# Minibinder variants against a bacterial polymerase nucleotidyl transferase domain-containing protein

Target sequence: MKSILKKTLKEVVAKITKHLNPEKIILFGSYAYGKPGEDSDLDLFIVMESDERASKRRIKVSRLFWDRQMPMDFVVKTPSEVSERLAMGDPFVKKIIEKGKILYERKIN

Starting binder: NRRLMKLLKLLAENFVEILNLDDFDKKKTAEFAKIVKGVKNGDDVDKLYEALKKIYEKTKKANLEEQEDLELVFKSFKKFYKEFKEEEEKKKKQ

The two are predicted to dock like this:
């Protein structure tokens, strides 16, 4: 992982954890298991409790980074939604959980 | 460059998402979303910016709950659009 990407990911994780209460943040897509090109998104999967709909959760995360010159895409699911999708055999969520790179995971109290 | 064009398209997509959260004018929102989806080259980005300016001005009159987020997206879009145009001007002089 290039040192610039590592620094960027550290800053992204710090900003999300500072302003939100994520349980887990996972890098997926080309930066995690592909060959990123010059126009590749930074794809982040965020597990976080919320009683808001998915689009609002995504905006709350995205707004933290609207001033950055890095294309980013966010998927935000609750822990129960993740469990439900895995039980259904959702290949998208399954690949992220199995092959994604965990950037942050909340400690057990 | 392609990275800046993608960033501008993503910001415009976020703008559409906010408009839908606020139930802003569904017809105008759909028209704008169509322009966003159709962006493929630099001329399309210019059309996108003009459309964004028009719809943003209309949101100011609508007393929307998420107006502050719309303003933030618009400011970021303007900043990166300026960078995009500067990069294009440099390429034309070579």
């Amino acid at each position: 992982m290039k040192s610039i990407l590592k620094k960027t990911l550290k800053e992204v994780v710090a900003k999300i954890t500072k302003h939100l209460n994520p349980e887990k943040i996972i890098l997926f897509g080309s930066y995690a298991y592909g060959k990123p090109g010059e126009d590749s998104d930074l794809d982040l999967f965020i597990v976080m409790e919320s009683d808001e709909r998915a689009s609002k959760r995504r905006i709350k995360v995205s707004r933290l980074f609207w001033d950055r010159q890095m294309p980013m895409d966010f998927v935000v699911k609750t822990p129960s939604e993740v469990s439900e999708r895995l039980a259904m055999g959702d290949p998208f969520v399954k690949k992220i959980i199995e092959k994604g790179k965990i950037l942050y995971e909340r400690k057990i109290n | 460059n392609r990275r800046l064009m993608k960033l501008l398209k993503l910001l415009a997509e976020n703008f559409v998402e906010i408009l839908n959260l606020d139930d802003f004018d569904k017809k105008k929102t759909a028209e704008f979303a169509k322009i966003v989806k159709g962006v493929k080259n630099g001329d399309d980005v210019d059309k996108l910016y003009e459309a964004l300016k028009k719809i943003y001005e209309k949101t100011k009159k609508a007393n929307l709950e998420e107006q502050e987020d719309l303003e933030l997206v618009f400011k970021s879009f303007k900043k990166f659009y300026k960078e995009f145009k500067e990069e294009e001007e440099k390429k034309k002089k070579q």

All structures and binding changes described here are computational predictions, not measurements.

## The two binder helices and the edges of the site

Think of isoleucine in place of Leu11, together with tyrosine in place of Leu72, as a large downgrade to predicted binding. Both binder leucines rest against the target's Trp66, and the variant has no reliable bound structure. A changed shape around the tryptophan may be responsible, but neither mutation is tested alone.

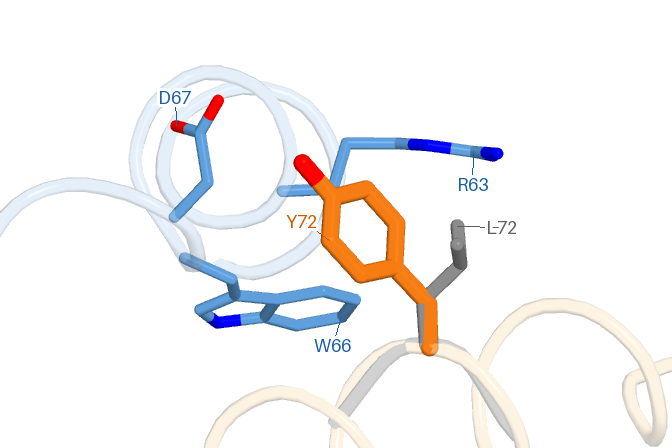
Tyrosine in place of Leu72, overlaid on the parent's pose near target Arg63, Trp66 and Asp67, with the old side chain gray, the new one orange and target residues blue. In every panel, a dashed line is a polar contact in that particular model; the text counts only contacts that most of the models share.

The variant with methionine in place of Leu21 has about the same predicted affinity as the parent sequence. The leucine lies against target Arg53, Lys56 and Ile59, whereas methionine meets Ser55 and Lys56, and binder Glu17 also reaches Ser55. One set of contacts apparently substitutes for another, and Leu21 stays.

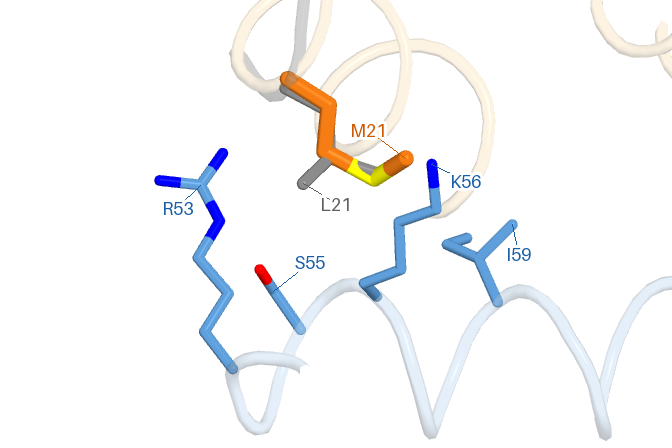
Methionine in place of Leu21, with target Arg53, Ser55, Lys56 and Ile59.

With phenylalanine in place of Arg3 and glutamate in place of Asp69, the binder is predicted to fall far short of the parent sequence. Binder Arg3 hydrogen-bonds to the backbone of target Gln69 and touches Pro71, while binder Asp69 forms a salt bridge with target Arg63 and contacts Trp66. Phenylalanine cannot donate that hydrogen bond and glutamate lengthens the acid's reach, but without a dependable pose the cause remains open.

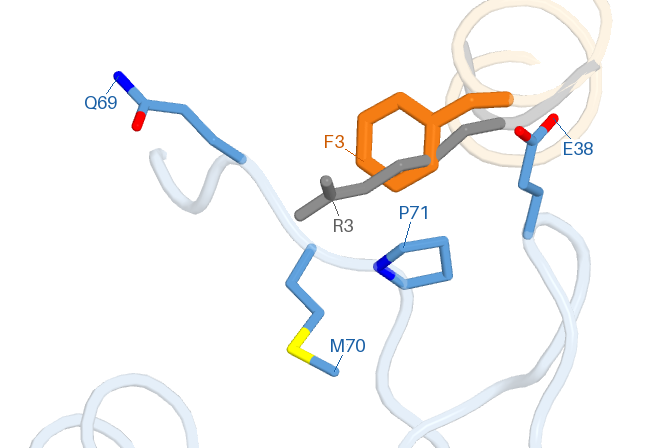
Phenylalanine in place of Arg3, with target Glu38, Gln69, Met70 and Pro71.

Valine in place of Ile18, combined with isoleucine in place of Leu21, is a neutral change for predicted binding. The shorter valine keeps target Ile59 but no longer reaches Trp66. Binder Ile21 lies against target Ser55, Lys56 and Ile59 and makes a backbone hydrogen bond to Arg53, possibly compensating. Neither mutation is retained.

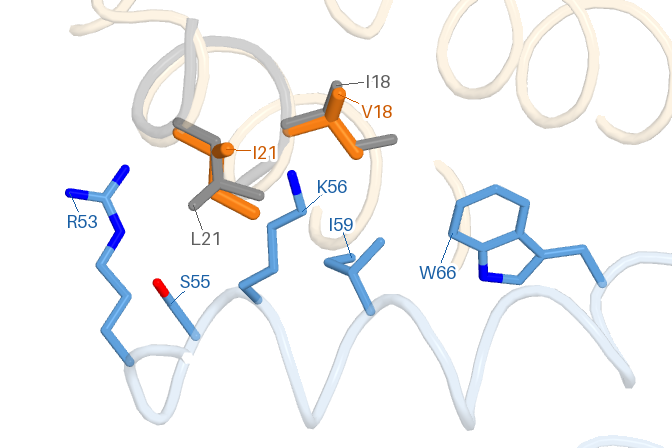
Isoleucine in place of Leu21 and valine in place of Ile18, with target Arg53, Ser55, Lys56, Ile59 and Trp66.

Asparagine in place of both Arg2 and Lys6 brings a large loss in predicted affinity. In the parent sequence, Arg2 pairs with target Glu38, and Lys6 pairs with Asp41 and hydrogen-bonds to the Asp39 backbone. The variant cannot be placed on the target with confidence, plausibly because short, neutral amides cannot replace positive charges beside this acidic loop.

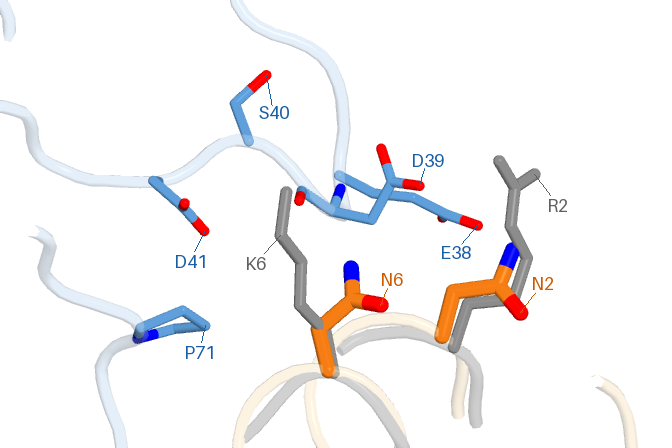
Asparagine in place of Lys6 and Arg2, overlaid on the parent's pose near target Glu38, Asp39, Ser40, Asp41 and Pro71.

As long as it carries histidine in place of Arg3 and glutamate in place of Leu21, the binder is expected to underperform the parent sequence. Histidine preserves the hydrogen bond to the target's Gln69 backbone and the contact with Pro71. Glutamate trades leucine's packing for a salt bridge with target Arg53 and a hydrogen bond to Ser55, and binder Asn14 loses touch with Ile59. The lost nonpolar contact may outweigh the new polar bonds, although histidine could also contribute.

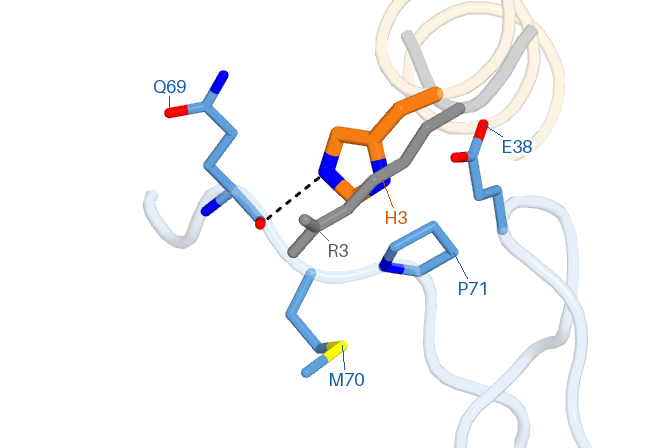
Histidine in place of Arg3, with target Glu38, Gln69, Met70 and Pro71.

## The target surface from Trp66 to Asp73

Think of asparagine in place of Ser76 as an upgrade to predicted binding. The binder's serine, on helix 4, touches target Trp66 and hydrogen-bonds to its backbone. Asparagine gives up that bond but lies against both Trp66 and Asp67, so broader coverage of the loop seems to be worth more. This variant becomes the parent sequence.

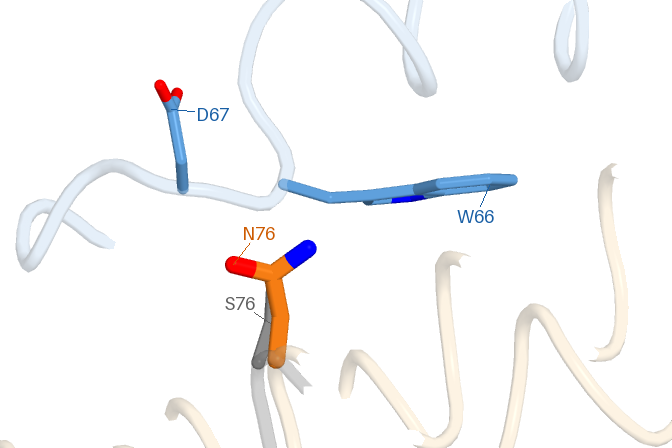
Asparagine in place of Ser76, with target Trp66 and Asp67.

The variant with isoleucine in place of Leu7 and lysine in place of Leu10 gains predicted affinity. Leu7 touches only target Gln69, while isoleucine extends across Gln69, Met70 and Pro71. Lysine keeps Leu10's contact with Pro71 and adds salt bridges to target Asp41 and Asp73, its hydrocarbon stem suiting the proline and its charged tip the acids. Either mutation could account for the gain, and both are carried forward.

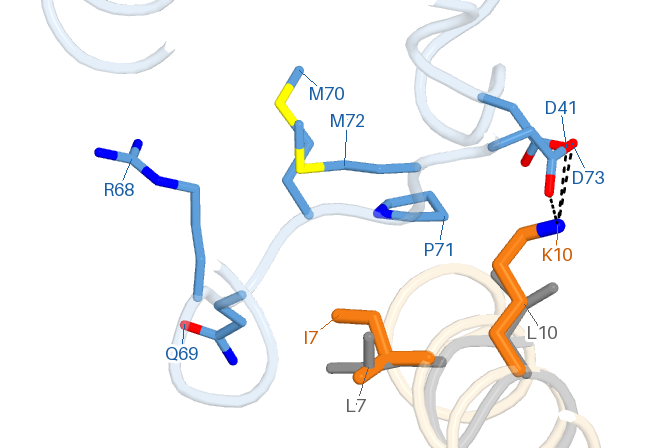
Isoleucine in place of Leu7 and lysine in place of Leu10, with target Asp41, Arg68, Gln69, Met70, Pro71, Met72 and Asp73.

With phenylalanine in place of Leu11, the binder is predicted to bind far more weakly than the parent sequence. The ring still contacts target Trp66, but binder Ile18 and Asp69 lose their hold on that tryptophan, and Asn76 loses target Asp67. A new hydrogen bond from binder Glu17 to target Ser55 does not make up the difference. The bulkier side chain probably disturbs the close fit of both helices around Trp66.

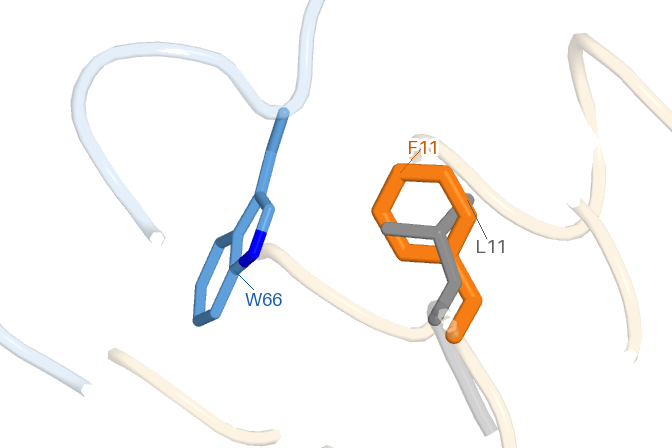
Phenylalanine in place of Leu11, with target Trp66.

## The target helix and its adjoining loop

Glycine in place of Glu13, together with aspartate in place of Asn14, is an upgrade to predicted binding. Binder position 13 has no steady contact before or after. Aspartate keeps asparagine's packing on target Ile59 and Trp66, and adds a salt bridge to Arg58 and hydrogen bonds to Ser62 and Trp66. Binder Arg2 also comes against target Asp39. An acid beside an arginine and hydrogen-bond donors is the likelier explanation, though it is not isolated, and both mutations enter the parent sequence.

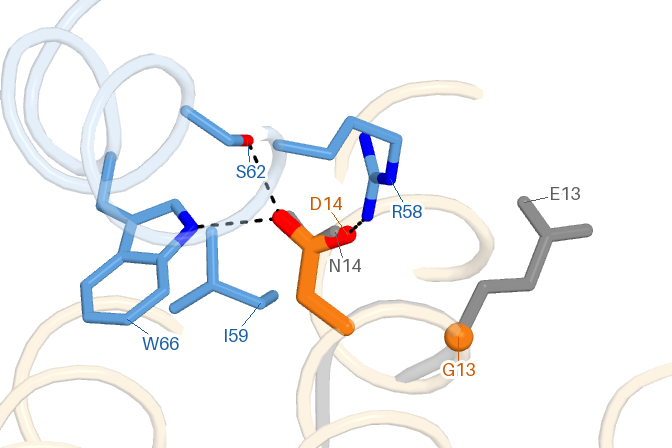
Aspartate in place of Asn14 and glycine in place of Glu13, with target Arg58, Ile59, Ser62 and Trp66.

The variant with phenylalanine in place of Leu11 and tryptophan in place of Asp69 shows a large drop in predicted affinity. Binder Phe11 touches target Trp66 and Arg68. Binder Trp69 spreads over target Lys56, Ile59, Lys60 and Arg63, giving up the Arg63 salt bridge and the Trp66 contact. Binder Arg3, Ile7 and Lys10 lose contacts with target Pro71, Gln69 and Met72, respectively. Because Phe11 alone is already damaging, the tryptophan's own effect is unclear.

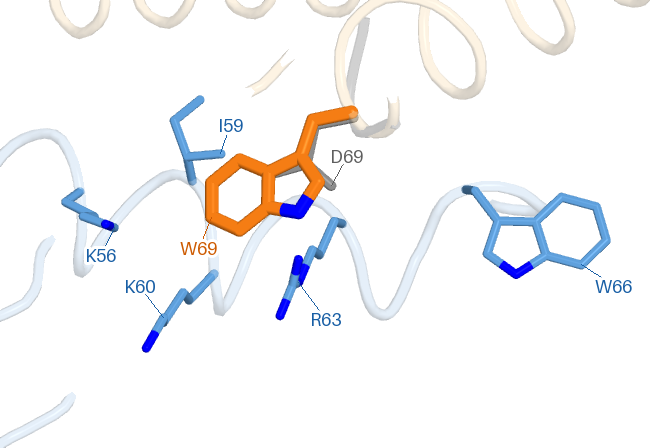
Tryptophan in place of Asp69, with target Lys56, Ile59, Lys60, Arg63 and Trp66.

## Charged contacts and the rim of the interface

With arginine in place of Lys10 and methionine in place of Glu83, the binder is expected to track the parent sequence closely. Arginine keeps both salt bridges to target Asp41 and Asp73 and exchanges packing on Pro71 and Met72 for a hydrogen bond to the Met72 backbone. Methionine only grazes target Gln69, to which glutamate hydrogen-bonds. These exchanges appear minor or offsetting, and neither is kept.

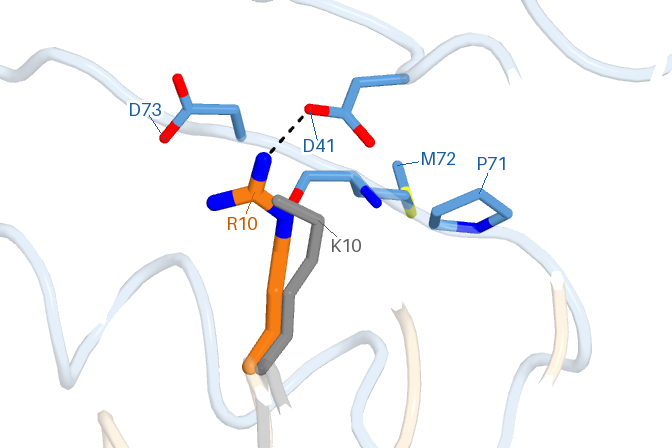
Arginine in place of Lys10, with target Asp41, Pro71, Met72 and Asp73.

Think of histidine in place of Glu66 as neutral for predicted binding. This glutamate sits in a binder loop and forms a salt bridge with target Lys56, which histidine hardly reaches. The bridge evidently adds little, and the parent sequence is unchanged.

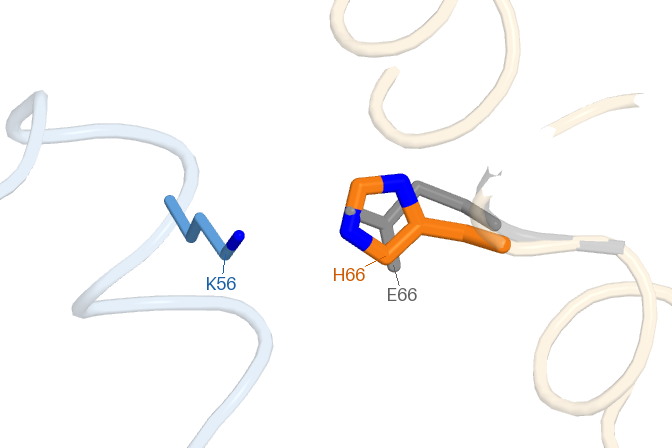
Histidine in place of Glu66, with target Lys56.

The variant with proline in place of Glu66 and histidine in place of Leu72 matches the parent sequence in predicted affinity. Proline makes no lasting target contact, again suggesting that the bridge to Lys56 is dispensable. Histidine lies against target Trp66 as leucine does, so binder position 72 seems to accept a small ring. Neither mutation is adopted.

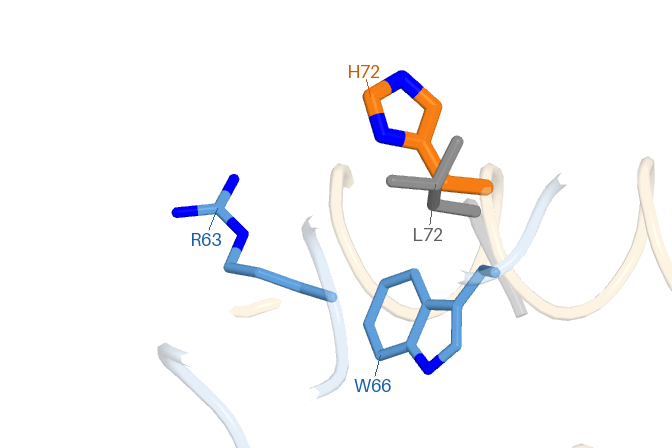
Histidine in place of Leu72, with target Arg63 and Trp66.

With asparagine in place of Lys10 and methionine in place of Asp69, the binder is predicted to perform about as well as the parent sequence. The salt bridges to target Asp41, Asp73 and Arg63 disappear. Instead, binder Asn10 hydrogen-bonds to target Arg68 and the Met72 backbone, and binder Met69 rests on Ile59 and Arg63.

Elsewhere, binder Ile7 and Leu11 gain target Arg68 and Glu17 packs against Arg58, while Arg3 loses Pro71, and Asn76 and Lys79 lose Asp67. The rearranged contacts seem to compensate for those lost, and the parent sequence stands.

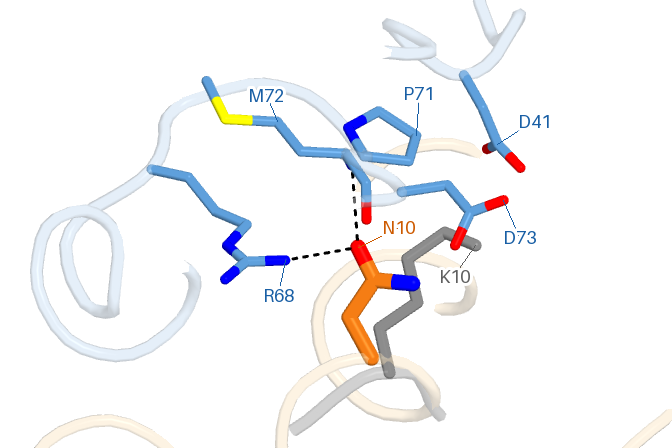
Asparagine in place of Lys10, with target Asp41, Arg68, Pro71, Met72 and Asp73.

Methionine in place of Leu21, now in the updated parent sequence, is neutral for predicted binding. Leucine here touches target Ser55 and Lys56, and methionine adds Arg53, Ile59 and a backbone hydrogen bond to Arg53. The wider contact brings no clear benefit, for reasons the structure does not reveal, and Leu21 is retained.

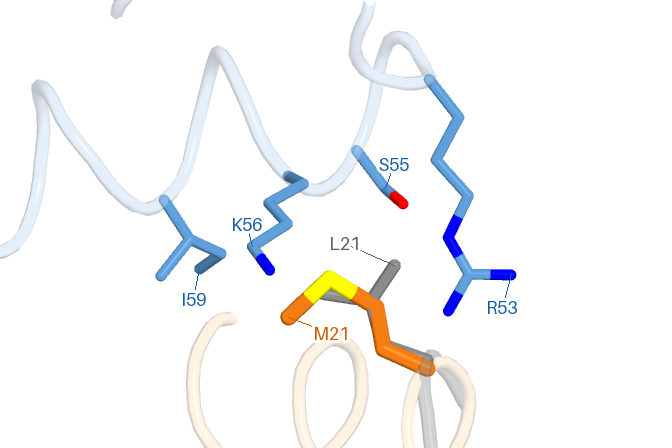
Methionine in place of Leu21, with target Arg53, Ser55, Lys56 and Ile59.

## The best design and what the target favors

The best design carries Ile7, Lys10, Gly13, Asp14 and Asn76. It has a confidently modelled interface and is predicted to bind far better than the starting binder.

Its sequence: NRRLMKILKKLAGDFVEILNLDDFDKKKTAEFAKIVKGVKNGDDVDKLYEALKKIYEKTKKANLEEQEDLELVFKNFKKFYKEFKEEEEKKKKQ

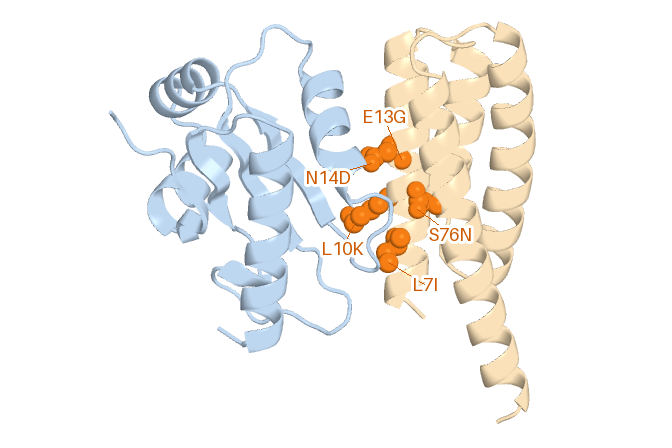
The whole final complex, with the target pale blue, the binder pale orange and side chains that differ from the start as orange spheres.

The predictions favor a close fit around target Trp66, supplied by binder Leu11 and Ile18 on helix 1 and Asp69, Leu72, Val73 and Asn76 on helix 4. Position 11 is best left as leucine, and asparagine is preferred to serine at 76. Along the following target loop, the favored binder has isoleucine at 7 against Gln69 to Pro71, with Phe80 covering Asp67 to Gln69.

The predictions also favor complementary charge on helix 1: basic residues at binder positions 2, 3, 6 and 10 toward the target's acidic loop and Asp73, and aspartate at 14 toward Arg58 and Ser62. Not every salt bridge is required, since binder position 66 accepts histidine or proline, and Asn10 with Met69 is tolerated. Position 21 accommodates leucine, methionine or, alongside Val18, isoleucine.

The clearest mutation to avoid is phenylalanine at binder position 11. The predictions also disfavor asparagine at both 2 and 6, Ile11 with Tyr72, Phe3 with Glu69 and, less severely, His3 with Glu21, although these losses can be assigned only to the pairs.